# A helical minibinder on the surface of a haloacid dehalogenase

The surface covered by this 80-residue minibinder spanned helices, loops and a short strand of a bacterial haloacid dehalogenase. Leucine, isoleucine, proline and aromatic side chains lay there among polar and charged groups.

Target sequence: MPTALLSDFSRVLLRPKDRKYTGGLNALHKRLLAELKGTYQILDYYELNDELLDFYKSLKAKYPVNLFTTDIIQNHPEIRARLKPVFDYIFAANDLGLSKKDPQAYIFIANKLHLDPHEIVYVDDQLTNVEAANKAGLTAFQYDNDNQEMIAKIKALLSPKP

Starting binder: SIAKELVEEFAKKYIPPLESAQKLVEIMYKKVKKKYKKNPDDKLLQNVYNDFKYMYELKDYLTEKDFENFLNQLKELVSQ

Predicted starting complex, target first:
């Protein structure tokens, strides 16, 4: 039974308010910084998934909760302040030379956490990343914008220790 | 702590003109990255590294006020 949570960031925990924008979060952030400069307020253009973040925070009393991201925008001061009480570690794919599409990335993370892959629940919005995590032996779910469904799936899998 | 020493160096050398802040961030990022690579399990240092990484990667997009805000946040972070 899984005993730990690993979560993606992009379009799971942070998404653009403009639903027509389908590009990367970092690319939009750089554009807004350049266009708006000192008038740019990040939460006018992005929304945090507060319901899911609050749930992740509630897990920390019993379970390790960690983030796996390819983004830089999560280090924006307002975003960082929201993430700090939720996550123990942030695994930055770029810094570690990892690809989210490669099952070995999830094995590497499991080893760093001193866990077997089957102990980890993973949440990501991209099916190819979910498939890679499952191939590595994690239990991974695709996030599809339904927080209550995702919370129910995670609760059903996370086992209290005997 | 390593993190506190790095932030104190940044604070000591910081001056407000944008070009000066950008140059200092470039120098400090390289120092912080080197210390973080040698101490990857130091959570406070990881947080400091991530802030310098953000400032460095976005330095040409950030304002003087942005850099000043990061300086203040880093001071608060290492004072706890």
């Amino acid at each position: 039974m899984p005993t730990a949570l690993l979560s993606d960031f992009s379009r799971v925990l942070l998404r653009p308010k403009d639903r027509k924008y389908t590009g990367g979060l970092n690319a939009l952030h750089k554009r807004l910084l350049a266009e708006l400069k000192g008038t740019y307020q990040i939460l006018d253009y992005y929304e945090l998934n507060d319901e899911l973040l609050d749930f992740y925070k509630s897990l920390k009393a019993k379970y390790p909760v960690n983030l796996f991201t390819t983004d830089i925008i999560q280090n924006h001061p307002e975003i960082r302040a929201r993430l700090k009480p939720v996550f123990d570690y942030i695994f930055a794919a770029n810094d570690l030379g990892l690809s989210k599409k490669d099952p070995q990335a999830y094995i590497f993370i499991a080893n760093k956490l001193h866990l077997d892959p089957h102990e980890i629940v993973y949440v990501d919005d991209q099916l190819t990343n979910v498939e890679a995590a499952n191939k590595a032996g994690l239990t991974a779910f695709q996030y599809d914008n339904d927080n209550q469904e995702m919370i129910a799936k995670i609760k059903a899998l996370l086992s209290p220790k005997p | 702590s390593i993190a506190k020493e790095l932030v104190e160096e940044f604070a000591k050398k910081y001056i407000p003109p944008l070009e000066s802040a950008q140059k200092l961030v470039e120098i400090m990022y390289k120092k912080v990255k080197k210390k973080y690579k040698k101490n990857p399990d130091d959570k406070l240092l990881q947080n400091v590294y991530n802030d310098f990484k953000y400032m460095y990667e976005l330095k040409d997009y950030l304002t003087e006020k942005d850099f000043e805000n990061f300086l203040n946040q880093l001071k608060e972070l290492v004072s706890q």

All structures and effects described here came from a prediction model, and real binding may differ. Each candidate was made from, and compared with, the best design up to that point, called the parent sequence. Substitutions always refer to the binder.

## E57L and Y61K

Combining E57L and Y61K in the third helix made binding far less likely, by the model. L57 lay against target I72 as the glutamate had, and binder L58 gained contact there too. K61 kept the tyrosine's contacts with target K30 and L33 but lost A34. A charged, flexible side chain may have covered this patch less well than a ring, although either substitution could have caused the decline.

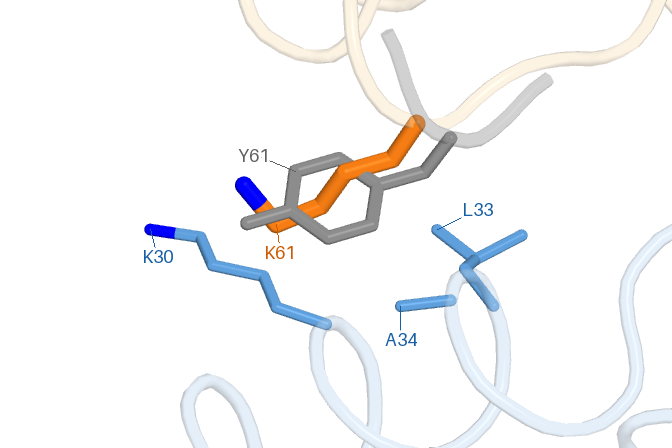
Y61K beside target K30, L33 and A34, with the old side chain gray, the new one orange and target residues blue. Only one of the repeated predictions is pictured each time, with dashes for its possible hydrogen bonds; the text follows the consensus of the predictions, so the two can differ.

## K37Q and N69L

The candidate carrying K37Q and N69L was predicted to be more likely to bind and became the parent sequence. In the second helix, K37 had only grazed target D95, and Q37 found no steady partner. In the fourth, L69 rested on target P77, whereas asparagine had made no lasting contact. Covering a nonpolar proline ring with leucine was a plausible benefit, though neither substitution was tested alone.

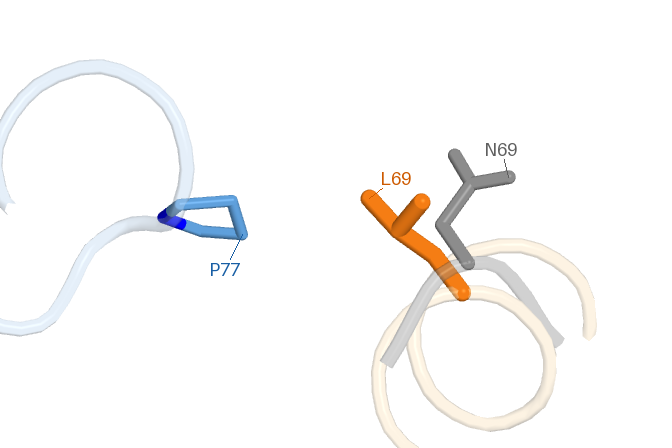
N69L beside target P77.

## E57D and L58F

With E57D and L58F in the third helix, the model judged binding less likely. F58 retained leucine's contacts with target K30 and L33 and added H29 and I72, while the shorter D57 nearly lost touch with I72. The ring's wider reach thus brought no net benefit in this pairing, which was set aside.

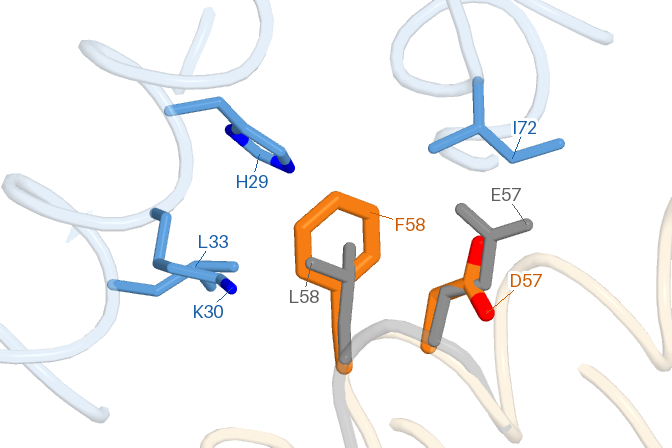
L58F and E57D with target H29, K30, L33 and I72.

## L58Y

L58Y left the modelled likelihood of binding essentially unchanged, and the parent sequence stood. Tyrosine preserved the packing against target K30 and L33, reached H29 and formed a hydrogen bond with N26. Position 58 apparently had room for a ring, although the added contacts brought no evident advantage.

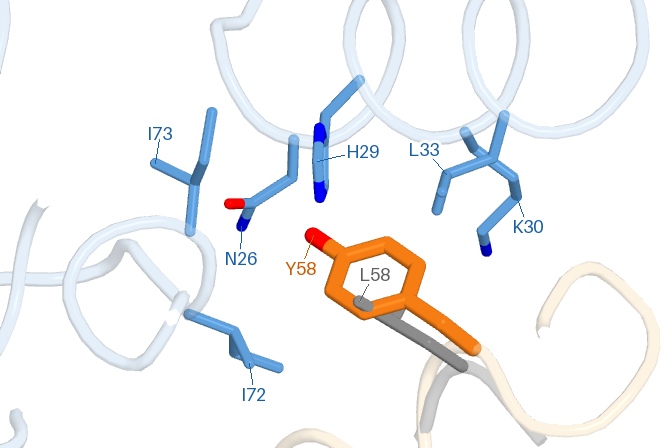
L58Y among target N26, H29, K30, L33, I72 and I73.

## Q46M

Q46M, earlier in the third helix, made binding more likely in the model and was carried forward. Glutamine had formed a hydrogen bond to the backbone of target I90. Methionine instead lay against neighboring Y89, and binder L58 picked up target I72. A flexible, nonpolar side chain may have suited this strand because it is less costly to withdraw from water than an amide.

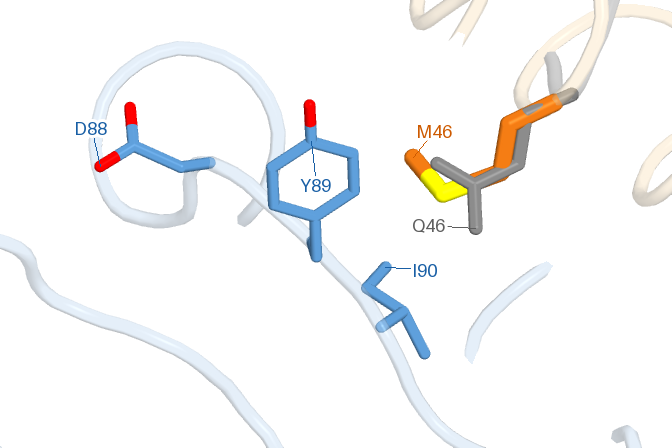
Q46M near target D88, Y89 and I90.

## K43R and M46I

Binding became much less likely, by the model, when K43R accompanied M46I. Both third-helix positions still touched target Y89, but arginine lost the packing and salt bridge that lysine had made with target D88. Keeping the charge had not kept the interaction. The stiffer, branched isoleucine may also have fitted less well than methionine, and neither change was retained.

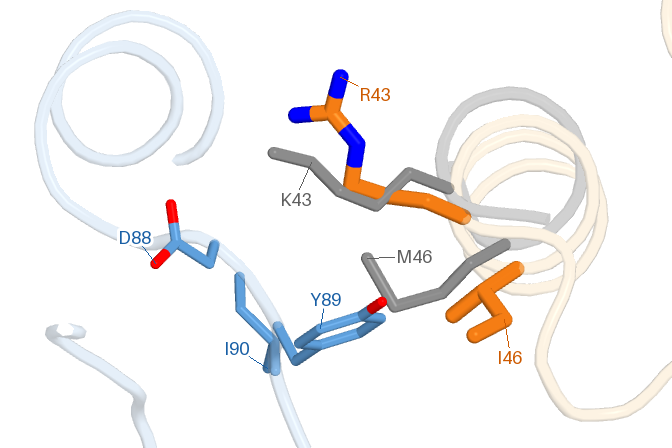
K43R and M46I beside target D88, Y89 and I90.

## L58Q

The model rated L58Q far less likely to bind. Leucine had nestled against target K30, L33 and I72, whereas the glutamine candidate could not be placed with confidence. Since tyrosine had been tolerated, the position probably needed a substantial nonpolar surface more than one exact shape.

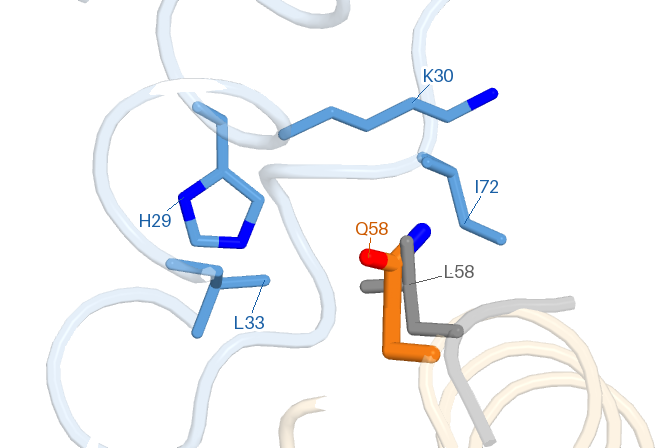
L58Q with target H29, K30, L33 and I72.

## Y54F

Y54F, in the third helix, sharply lowered the predicted likelihood of binding. Tyrosine had packed against target I72, N75 and H76 while forming a hydrogen bond with H29. With phenylalanine, no reliable arrangement of the complex emerged. Because only the hydroxyl had been removed, its bond to the histidine appeared important for locating the binder.

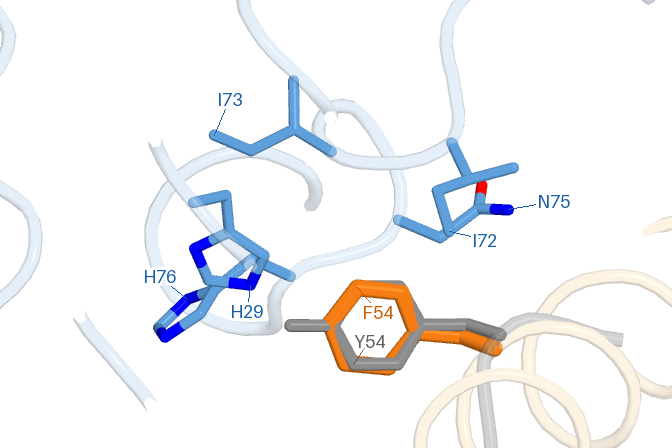
Y54F among target H29, I72, I73, N75 and H76.

## Q37K and Q73M

Together, Q37K and Q73M gave a candidate more likely to bind, by the model, and it became the parent sequence. Position 37 returned to its original lysine without engaging the target. In the fourth helix, Q73 had touched target P77, whereas M73 lay along R80, A81 and K84. Alanine and the hydrocarbon stems of arginine and lysine can form a nonpolar bed for methionine. That may have outweighed the contacts lost between binder E57 and target I72 and between binder Y61 and target K30, although Q73M was not tested alone.

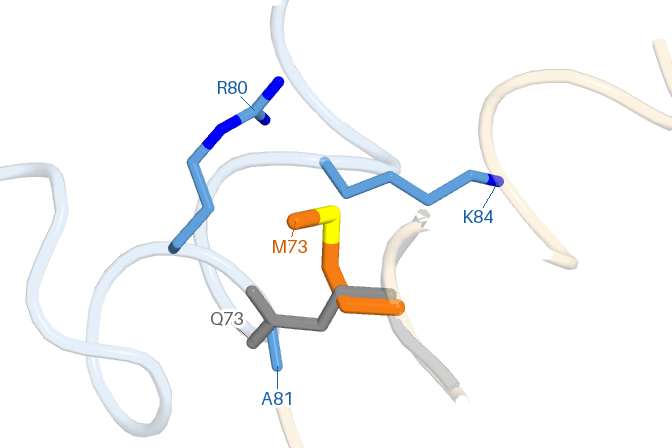
Q73M beside target R80, A81 and K84, with the old binder laid onto the new pose.

## Y61D and M73E

Introducing Y61D and M73E left the binder far less likely to bind in the prediction. Y61 had covered target L33, A34 and K37, but aspartate reached only L33. E73 formed a salt bridge with target R80 while giving up A81 and K84. Binder D51 also lost its packing on target R80 and its hydrogen bond to N75. The new charge pair seemingly could not repay these scattered losses.

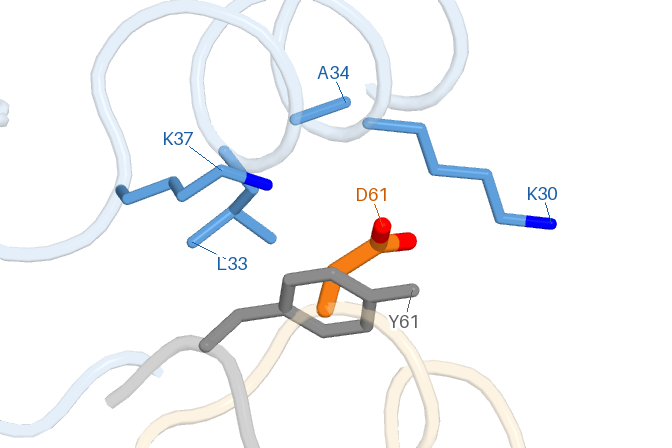
Y61D near target K30, L33, A34 and K37.

## Y54S and K65R

For Y54S with K65R, the modelled chance of binding fell steeply. Of the tyrosine's target partners, serine kept only N75, and in the fourth helix R65 lost lysine's faint contact with target E78. The binder shifted, gaining contacts that included a salt bridge from its D51 to target K84, but losing others, including the bridge from its K53 to target D95. Removal of the large ring may have allowed this movement.

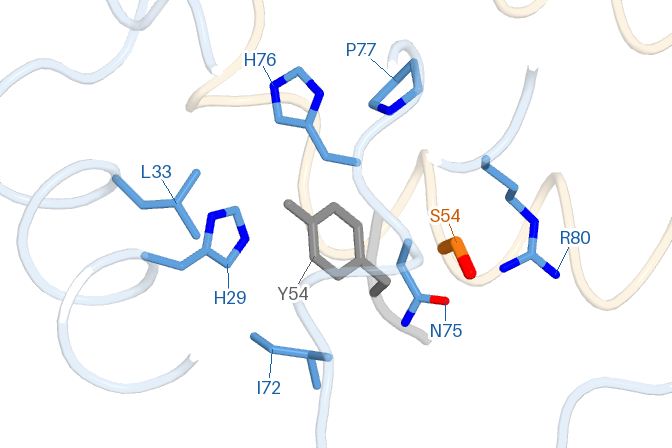
Y54S with target H29, L33, I72, N75, H76, P77 and R80.

## N50K

On its own, N50K in the third helix made binding much less likely, according to the model. Asparagine had only brushed target N75 and D95. K50 formed a hydrogen bond to N75 through its backbone, while binder E57 and Y61 regained target I72 and K30, respectively. These contacts did not explain the decline.

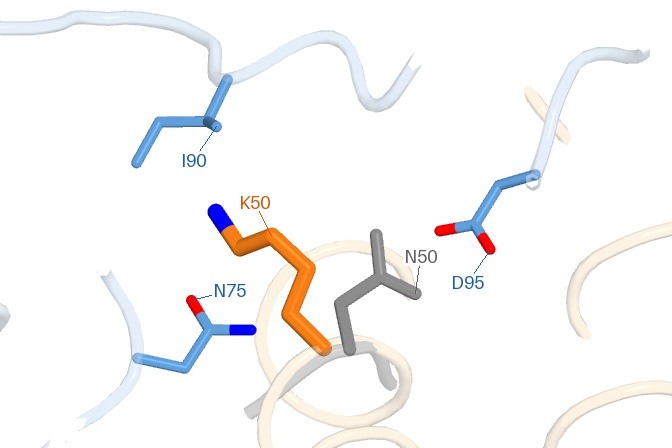
N50K beside target N75, I90 and D95.

## Y54V and L77W

The pairing of Y54V and L77W was also predicted to be far less likely to bind. Valine touched target N75 and R80 but lost H29, I72 and H76. In the fourth helix, L77 had leaned on target K84, whereas tryptophan merely skimmed D88 and Y89. The binder again shifted, and its L58 left target L33. The resemblance to the serine candidate pointed toward position 54, without excluding a cost from tryptophan.

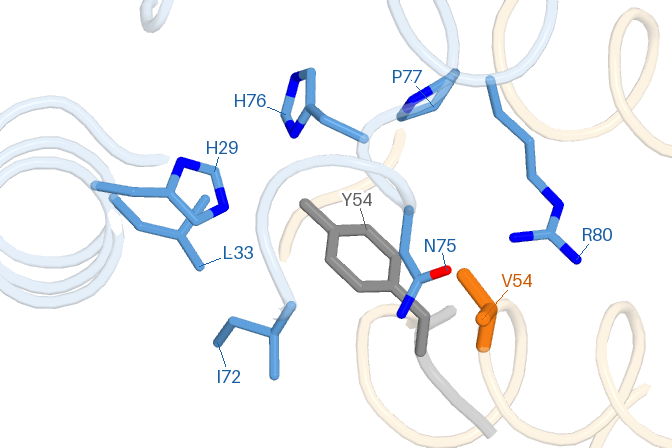
Y54V among target H29, L33, I72, N75, H76, P77 and R80.

## N50K and Y54N

By the model, N50K with Y54N was far less likely to bind. No dependable pose remained from which to read new contacts. Asparagine can form hydrogen bonds but probably lacked tyrosine's reach toward target H29. Its share of the loss was uncertain, since N50K alone had been damaging.

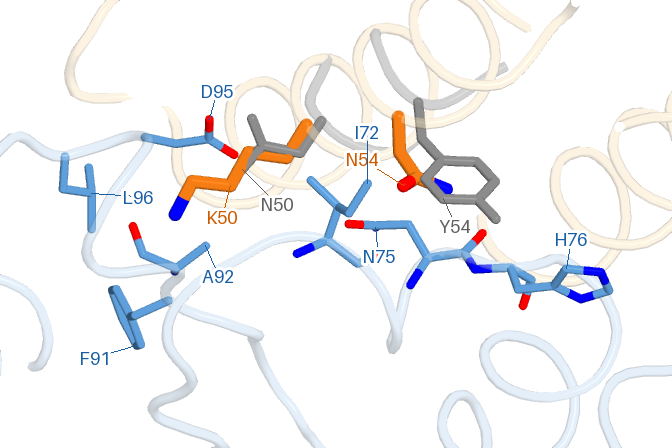
Y54N and N50K laid onto the earlier design's pose, near target I72, N75, H76, F91, D95 and L96.

## Y54K and E76K

Y54K and E76K greatly reduced the computed likelihood of binding. In the parent sequence, Y54 had linked target H29 with the loop around I72, and E76 in the fourth helix had touched target K84. The candidate had no trustworthy placement. Loss of the ring and repulsion between binder K76 and target K84 were both possible causes.

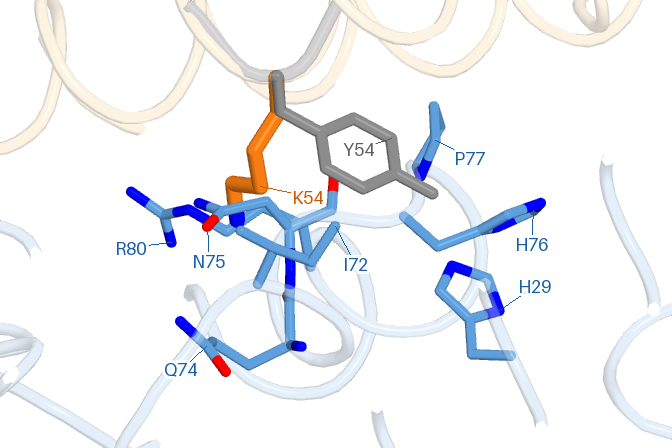
Y54K laid onto the earlier design's pose, near target H29, I72, N75, H76, P77 and R80.

## The design with Q46M, N69L and Q73M

The best design came from the Q37K and Q73M candidate. It differed from the start only by Q46M, N69L and Q73M, yet was far more likely to bind, by the model, and its interface was confidently predicted.

Final binder: SIAKELVEEFAKKYIPPLESAQKLVEIMYKKVKKKYKKNPDDKLLMNVYNDFKYMYELKDYLTEKDFELFLNMLKELVSQ

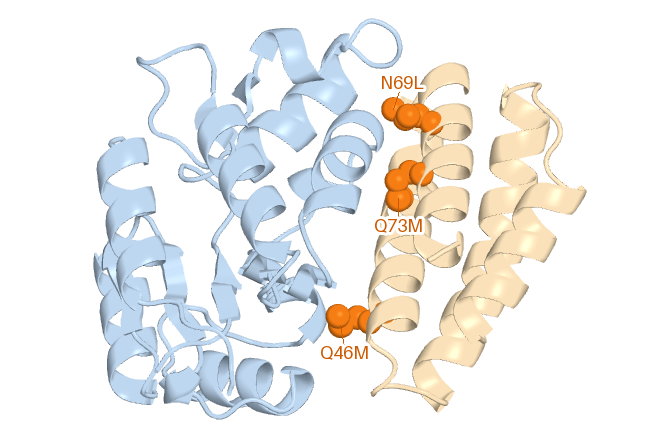
The whole final complex, with the target pale blue, the binder pale orange and side chains that differ from the start as orange spheres.

## What the target asked of a binder

The predictions favored tyrosine at binder position 54, with its ring against target I72, N75 and H76 and its hydroxyl bonded to H29. Every candidate lacking it fared far worse, including the one with phenylalanine.

Around it, they favored nonpolar coverage. In the final complex, binder M46 lay on target F91 and L96, binder L69 on target P77 and E78, and binder M73 along target R80, A81 and K84. Position 58, facing target L33, accepted leucine or tyrosine. Salt bridges joined binder D51 to target R80 and binder K53 to target D95. Keeping binder K43, E57 and Y61 was also favored, though only on the evidence of paired substitutions.

The predictions argued against glutamine at 58, lysine at 50 and, less certainly, charged residues at 61 or 73. An added hydrogen bond or salt bridge did not by itself signal a better design, whereas every accepted candidate placed leucine or methionine against the target while leaving the central tyrosine intact.